Nanobody variants against a Rhodococcus TetR/AcrR family regulator

The target was a TetR/AcrR family transcriptional regulator from Rhodococcus. Its site was a mostly helical surface bordered by a loop, with alanines and larger hydrophobic residues lying among a few charged side chains.

Target sequence: MAGAEAISQNSRDHLMNVAEELMAAQGYHRTSIADIRRASGLPVGSIYHHFKSKSGLLAAVIERGSRKFFANLPRAVNISGSTEEAMRAYWSAAAATIAEHISYFQLEADIVWHGAADPELAAVVAKATGYARDQLVDVIEPFAQEAGVVDPRAFAVELALTSVTFVRGAVIESGGDAAYLERKIGALYRMLRADIVAQGAGRGASP

Starting nanobody: DVQLQASGGGSVQAGGSLRLSCVASQNPRFFIEIGWYRQVPGSQRERVALIRYGKTEYAGSVEGRFTISRDNAKNSIYLQMNNLKPEDSAVYYCRAYAFDDYWGQGTQVTVSS

Co-folded model of the target and the binder:
Amino acid sequence: MAGAEAISQNSRDHLMNVAEELMAAQGYHRTSIADIRRASGLPVGSIYHHFKSKSGLLAAVIERGSRKFFANLPRAVNISGSTEEAMRAYWSAAAATIAEHISYFQLEADIVWHGAADPELAAVVAKATGYARDQLVDVIEPFAQEAGVVDPRAFAVELALTSVTFVRGAVIESGGDAAYLERKIGALYRMLRADIVAQGAGRGASP
Amino acid sequence: DVQLQASGGGSVQAGGSLRLSCVASQNPRFFIEIGWYRQVPGSQRERVALIRYGKTEYAGSVEGRFTISRDNAKNSIYLQMNNLKPEDSAVYYCRAYAFDDYWGQGTQVTVSS
Repeated sequence: MAGAEAISQNSRDHLMNVAEELMAAQGYHRTSIADIRRASGLPVGSIYHHFKSKSGLLAAVIERGSRKFFANLPRAVNISGSTEEAMRAYWSAAAATIAEHISYFQLEADIVWHGAADPELAAVVAKATGYARDQLVDVIEPFAQEAGVVDPRAFAVELALTSVTFVRGAVIESGGDAAYLERKIGALYRMLRADIVAQGAGRGASP
Repeated sequence: DVQLQASGGGSVQAGGSLRLSCVASQNPRFFIEIGWYRQVPGSQRERVALIRYGKTEYAGSVEGRFTISRDNAKNSIYLQMNNLKPEDSAVYYCRAYAFDDYWGQGTQVTVSS
């Protein structure tokens, strides 16, 4: 029982590892189910059993990659100090670690382009975007509230979505260069901090 | 806020070894840069060894003799200093960069002939 579940989980993870490596190297559309079978050594039936389709496998790979990235960032509740310090610690940790996750971010960016015309990819992108938004809101909203922003959750949601877009652009332009990514995430952090402070002081001076 | 506490300095004869430690208030994996600088009176601080984006970098004068490492579970960074020379005598500082600079208190290393 436990051994059979461990073997099944190991096969599932192995398929995901192979798929991630191939798709990051040659792109989602250029990676066939046959390529994954050959590289994994597992039968095609195993792929369909675990994932139902190539897009189902992609969805699992993307979900695992996003969870792994955000799980390695400091949680706001575990950061001592002010909510502003939690923001700095979170974003600097993102800057320090994003290059280690570059293949996930590059694969995500690849499917964003194709998702506009493919409902299955669009669904994968939408789910990944929602997860990232929720993770970022957890660190942004407390600082926005402390700064005096009127509707801090709605404001944090919009900043989180803006951040997702910004980081995708930075990844595309970076070629995986860690120093470039650090500079862009640093600029993003400074812009977010300045906007939160300004909106709190002006009590939502926007129309 | 980030706090760094350095220790492990002392006096040793040339050819000896010392191990410096720096305990951080958060996981050093999350610092963009964490490492060691040193300073002799009248000179500027110089980089000794650091971890940046997960990669180690060494000053040429210490390469092959010093090894930087980190233990993320203990929030610690270490500098193993082997084959010490009188020229290595300095106050050693740990530094973290996480959009701001954070410095530990210095620890004196003295290498006698």

Every structure and binding outcome described here was predicted by computer, and none was measured. Residues are numbered sequentially along each chain, without an antibody numbering scheme.

The first variant made the change Y97V in the binder's CDR3, where the tyrosine only grazed target E182. Computed binding went down sharply, and the model could not place the nanobody reliably. So light a contact does not explain the loss, though the large ring may have supported the loop's shape.

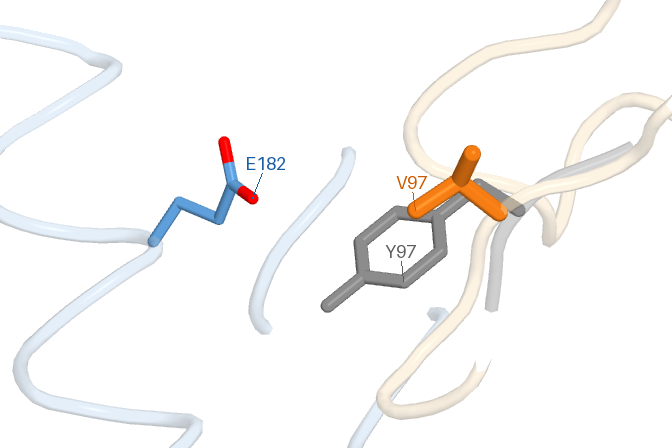
Y97V near target E182, with the old side chain in gray, the new one in orange and the target in blue. Only one of the repeated predictions is pictured each time, with dashes for its possible hydrogen bonds; the text follows the consensus of the predictions, so the two can differ.

F99N changed a CDR3 phenylalanine that lay against target W91, S92, A95, I185, G186 and Y189. The predicted effect was strongly negative, and no dependable binding arrangement emerged. A small, polar asparagine probably could not fill this largely hydrophobic patch.

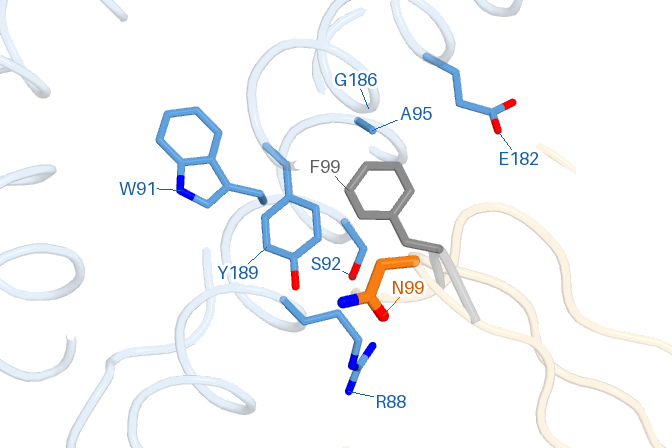
F99N laid onto the earlier design's pose, with target R88, W91, S92, A95, E182, G186 and Y189.

F30Y added a hydroxyl to a CDR1 ring that rested on target N72, L73, P74 and A93. By the model, this variant was more likely to bind, and it became the current lead. The tyrosine kept L73, P74 and A93 and reached I79, while its backbone formed hydrogen bonds with target S92 and the backbone of A93. Binder Q26 and R29 also gained hydrogen bonds, to target E85 and N72 respectively. The hydroxyl may have shifted the ring and seated the whole loop better.

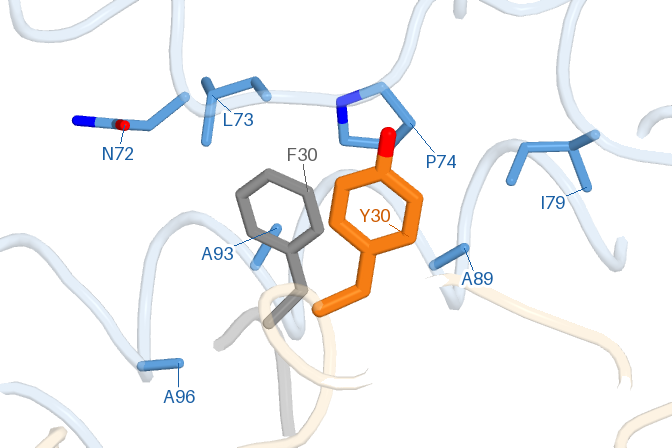
F30Y among target N72, L73, P74, I79, A89, A93 and A96.

Q26M replaced the CDR1 glutamine that now hydrogen-bonded to target E85. The change was expected to hurt. Methionine found no lasting contact, probably because it lacks the amide that can donate a hydrogen bond to a carboxylate.

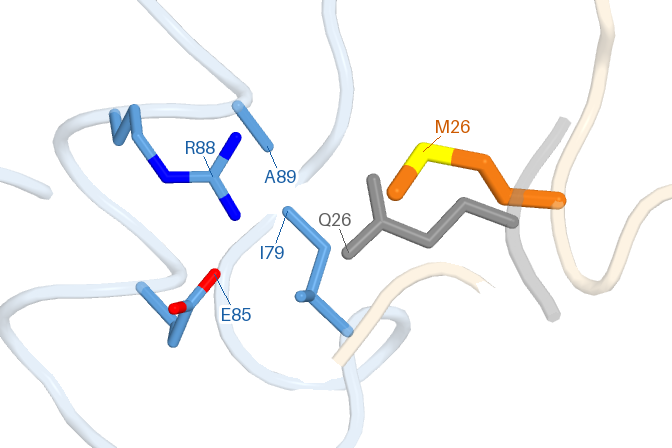
Q26M with target I79, E85, R88 and A89.

F31Y altered a CDR1 residue that only brushed target S92 and A96. Computed binding went down. The tyrosine still brushed A96, but binder Q26 lost its bond to E85, R29 its packing on N72, and Y30 its backbone bond to A93. Position 31 may therefore act by positioning its neighbours.

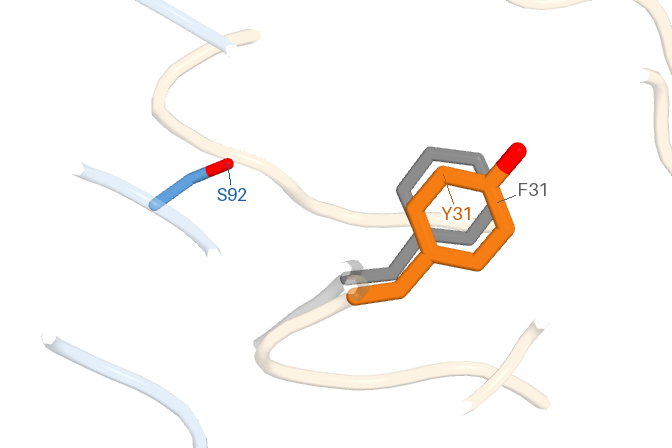
F31Y beside target S92.

R29G removed a CDR1 side chain that lay against target N72 and hydrogen-bonded to it. The predicted effect was negative. Glycine made no stable contact, and the bond from binder Q26 to target E85 also disappeared. Added loop flexibility may have compounded the loss of the side chain.

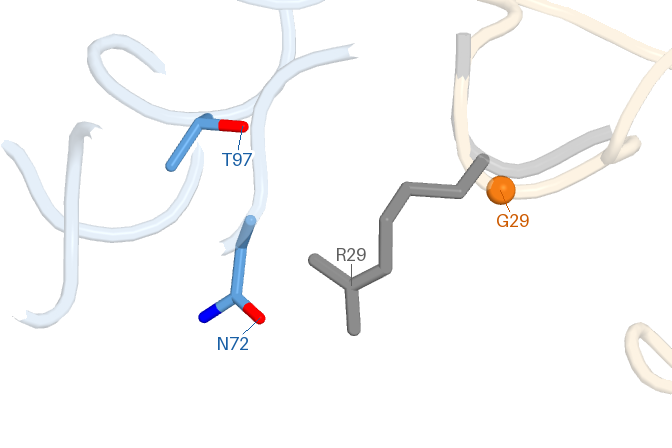
R29G with target N72 and T97.

Y97W enlarged the CDR3 ring that, in the current lead, skimmed target S92 and E182. Computed binding went up, and this variant, carrying both F30Y and Y97W, became the current lead. The tryptophan hydrogen-bonded to E182, and binder D100 regained the packing on target R88 seen in the starting design. The indole probably offered a well-placed donor while keeping aromatic bulk in the loop.

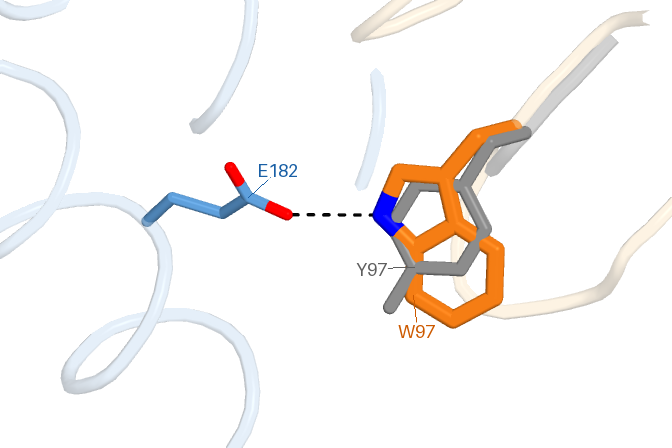
Y97W beside target E182.

Y30F took the hydroxyl back off binder Y30, which touched target P74, I79 and A93 and made backbone hydrogen bonds to S92 and A93. The variant was far less likely to bind, by the model. Phenylalanine returned to its original contacts with N72, L73, P74 and A93, without the backbone bonds. Binder Q26 also lost the hydrogen bonds it made in the current lead to target E85 and R88. This supported the idea that the hydroxyl helped seat CDR1.

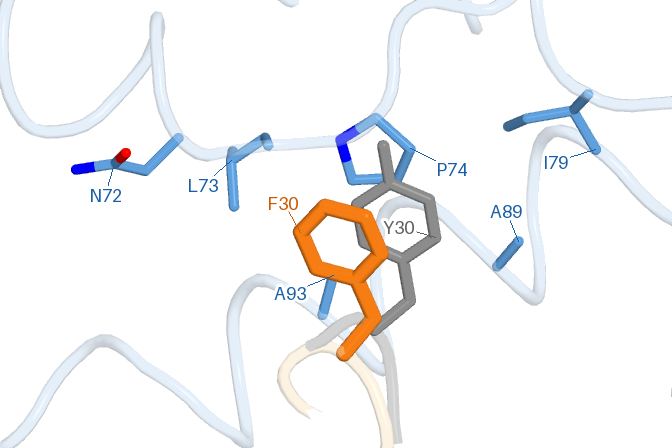
Y30F among target N72, L73, P74, I79, A89 and A93.

Y102K changed a CDR3 tyrosine that leaned on target R88 and hydrogen-bonded to it. The change was expected to hurt badly. Lysine held no steady contact, plausibly because it lacked the ring and shared the arginine's positive charge. Binder D100 gained a salt bridge to R88 but also came close to the like-charged target E85. Binder Q26 lost its hydrogen bonds, and Y30 lost contact with target I79.

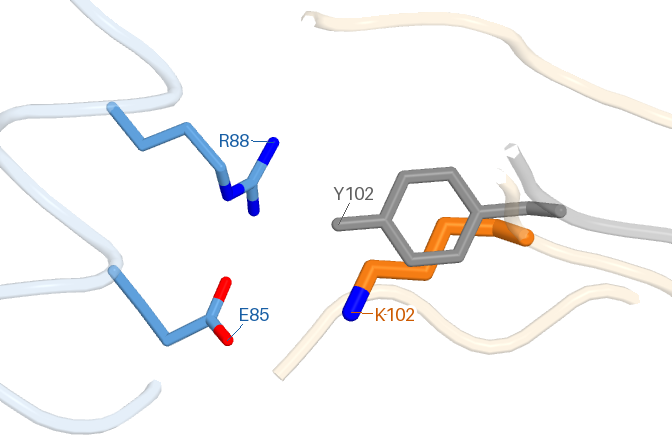
Y102K with target E85 and R88.

W97H put a smaller ring in place of the binder tryptophan bonded to target E182. Computed binding fell. Histidine kept that bond, and binder D1 gained a backbone bond to target E85, but binder Q26 lost its bonds and A98 lost its backbone bond to target R88. Reaching E182 was apparently not enough, and the trend across valine, histidine, tyrosine and tryptophan suggested that a large ring mattered too.

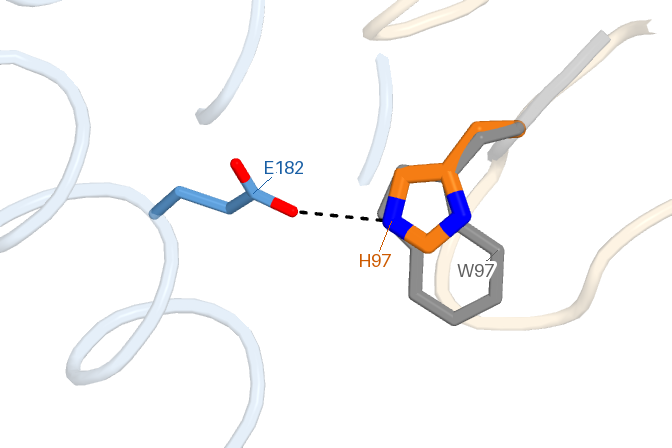
W97H beside target E182.

Y53F removed the hydroxyl from a CDR2 tyrosine that sat against target A178 and E182 and hydrogen-bonded to the latter. The predicted effect was strongly negative. Phenylalanine touched A178, A179 and E182, but neither it nor binder W97 hydrogen-bonded to E182. Binder Y30 traded target I79 for L73 and lost its backbone bond to A93. A new salt bridge from binder R52 to E182 did not compensate, suggesting that the hydroxyl anchored this side of the interface.

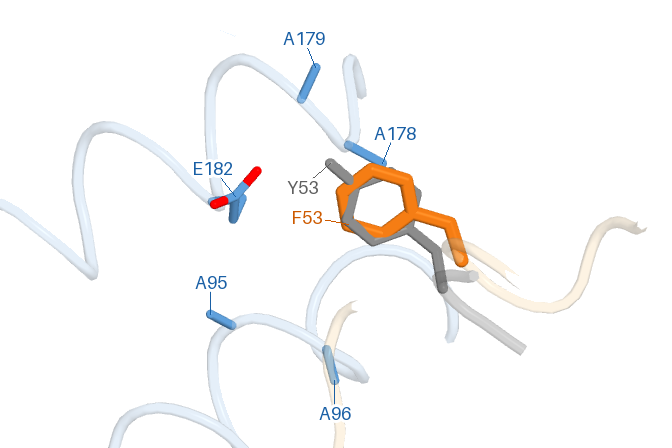
Y53F with target A95, A96, A178, A179 and E182.

Y30D put an acid in place of the binder ring lying on target P74, I79 and A93. By the model, the variant was much less likely to bind, and its position on the target was uncertain. A short, charged side chain was probably a poor match for this nonpolar surface.

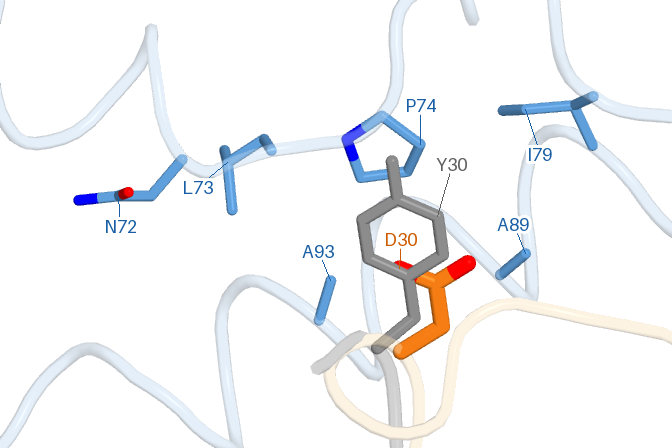
Y30D among target N72, L73, P74, I79, A89 and A93.

R29F swapped the binder arginine that touched and hydrogen-bonded to target N72 for an aromatic residue. Computed binding dropped steeply, and no trustworthy complex was predicted. Together with the glycine result, this suggested that the position needed a hydrogen-bonding side chain and that bulk alone would not serve.

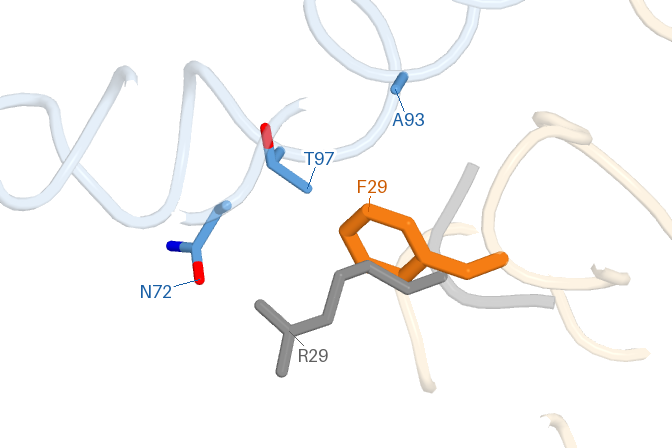
R29F with target N72, A93 and T97.

A98S added a hydroxyl to a CDR3 alanine whose backbone hydrogen-bonded to target R88. The change was expected to hurt greatly. Serine bonded to target S92 instead, while binder Q26 lost its bond to E85 and Y30 lost both its I79 contact and its backbone bond to A93. The new bond may have drawn the loops out of position.

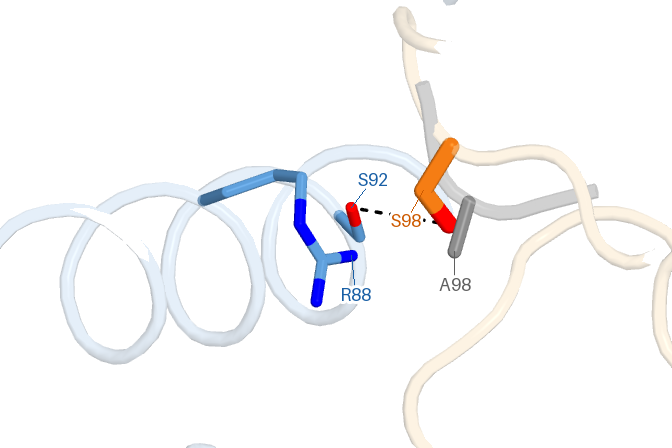
A98S with target R88 and S92.

F31I placed a branched side chain where the CDR1 phenylalanine lightly touched target A96. The predicted effect was large and negative. Isoleucine kept that faint contact, and binder D1 gained a backbone bond to target E85. However, binder Q26 lost its bond to R88, and Y30 lost its I79 contact and its backbone bond to S92. As with F31Y, the residue's own contacts did not explain the result, which pointed to a role in shaping CDR1.

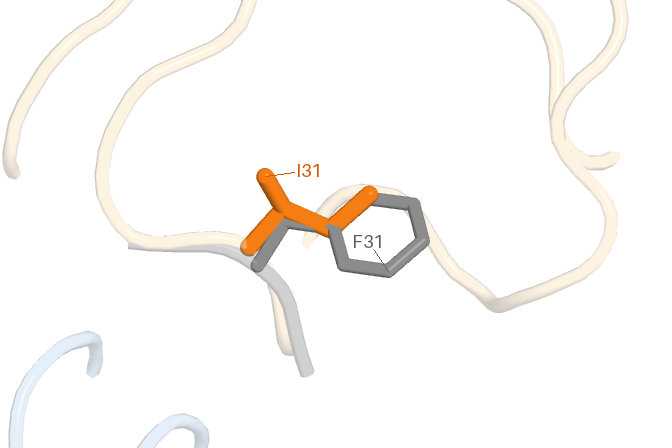
F31I, with no target residue near enough to be drawn.

The best design overall carried F30Y and Y97W. By the model, it was far more likely to bind than the starting nanobody, and its interface was predicted with confidence.

Final nanobody: DVQLQASGGGSVQAGGSLRLSCVASQNPRYFIEIGWYRQVPGSQRERVALIRYGKTEYAGSVEGRFTISRDNAKNSIYLQMNNLKPEDSAVYYCRAWAFDDYWGQGTQVTVSS

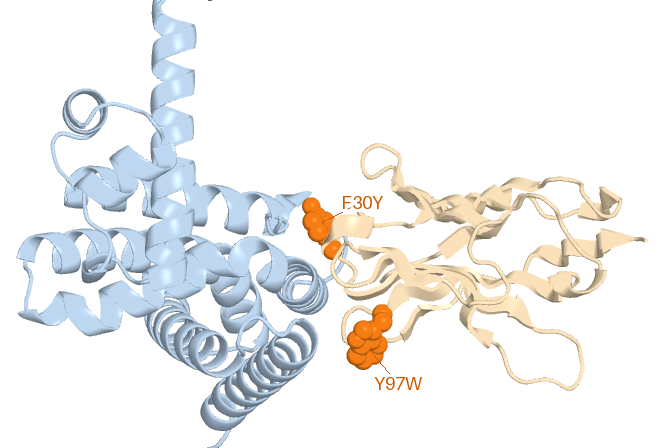
The whole final complex, with the target in pale blue, the binder in pale orange and the F30Y and Y97W side chains as orange spheres.

The predictions favored aromatic residues on the target's nonpolar patches: binder F99 against W91, A95, I185, G186 and Y189, and a tyrosine at binder position 30 against P74, I79 and A93. Around these they favored hydrogen-bonding side chains, with Y53 and a bulky W97 facing target E182, Y102 facing R88, Q26 facing E85 and R88, and R29 facing N72. They also favored keeping binder F31 and a small A98, probably to preserve loop shape. The changes to avoid, by the model, were small polar or charged residues on the nonpolar patches, a lysine facing target R88, smaller side chains at binder position 97, and removal of the hydrogen-bonding groups of Q26, R29, Y30 or Y53. A new hydrogen bond or salt bridge did not raise computed binding when established contacts were lost along with it.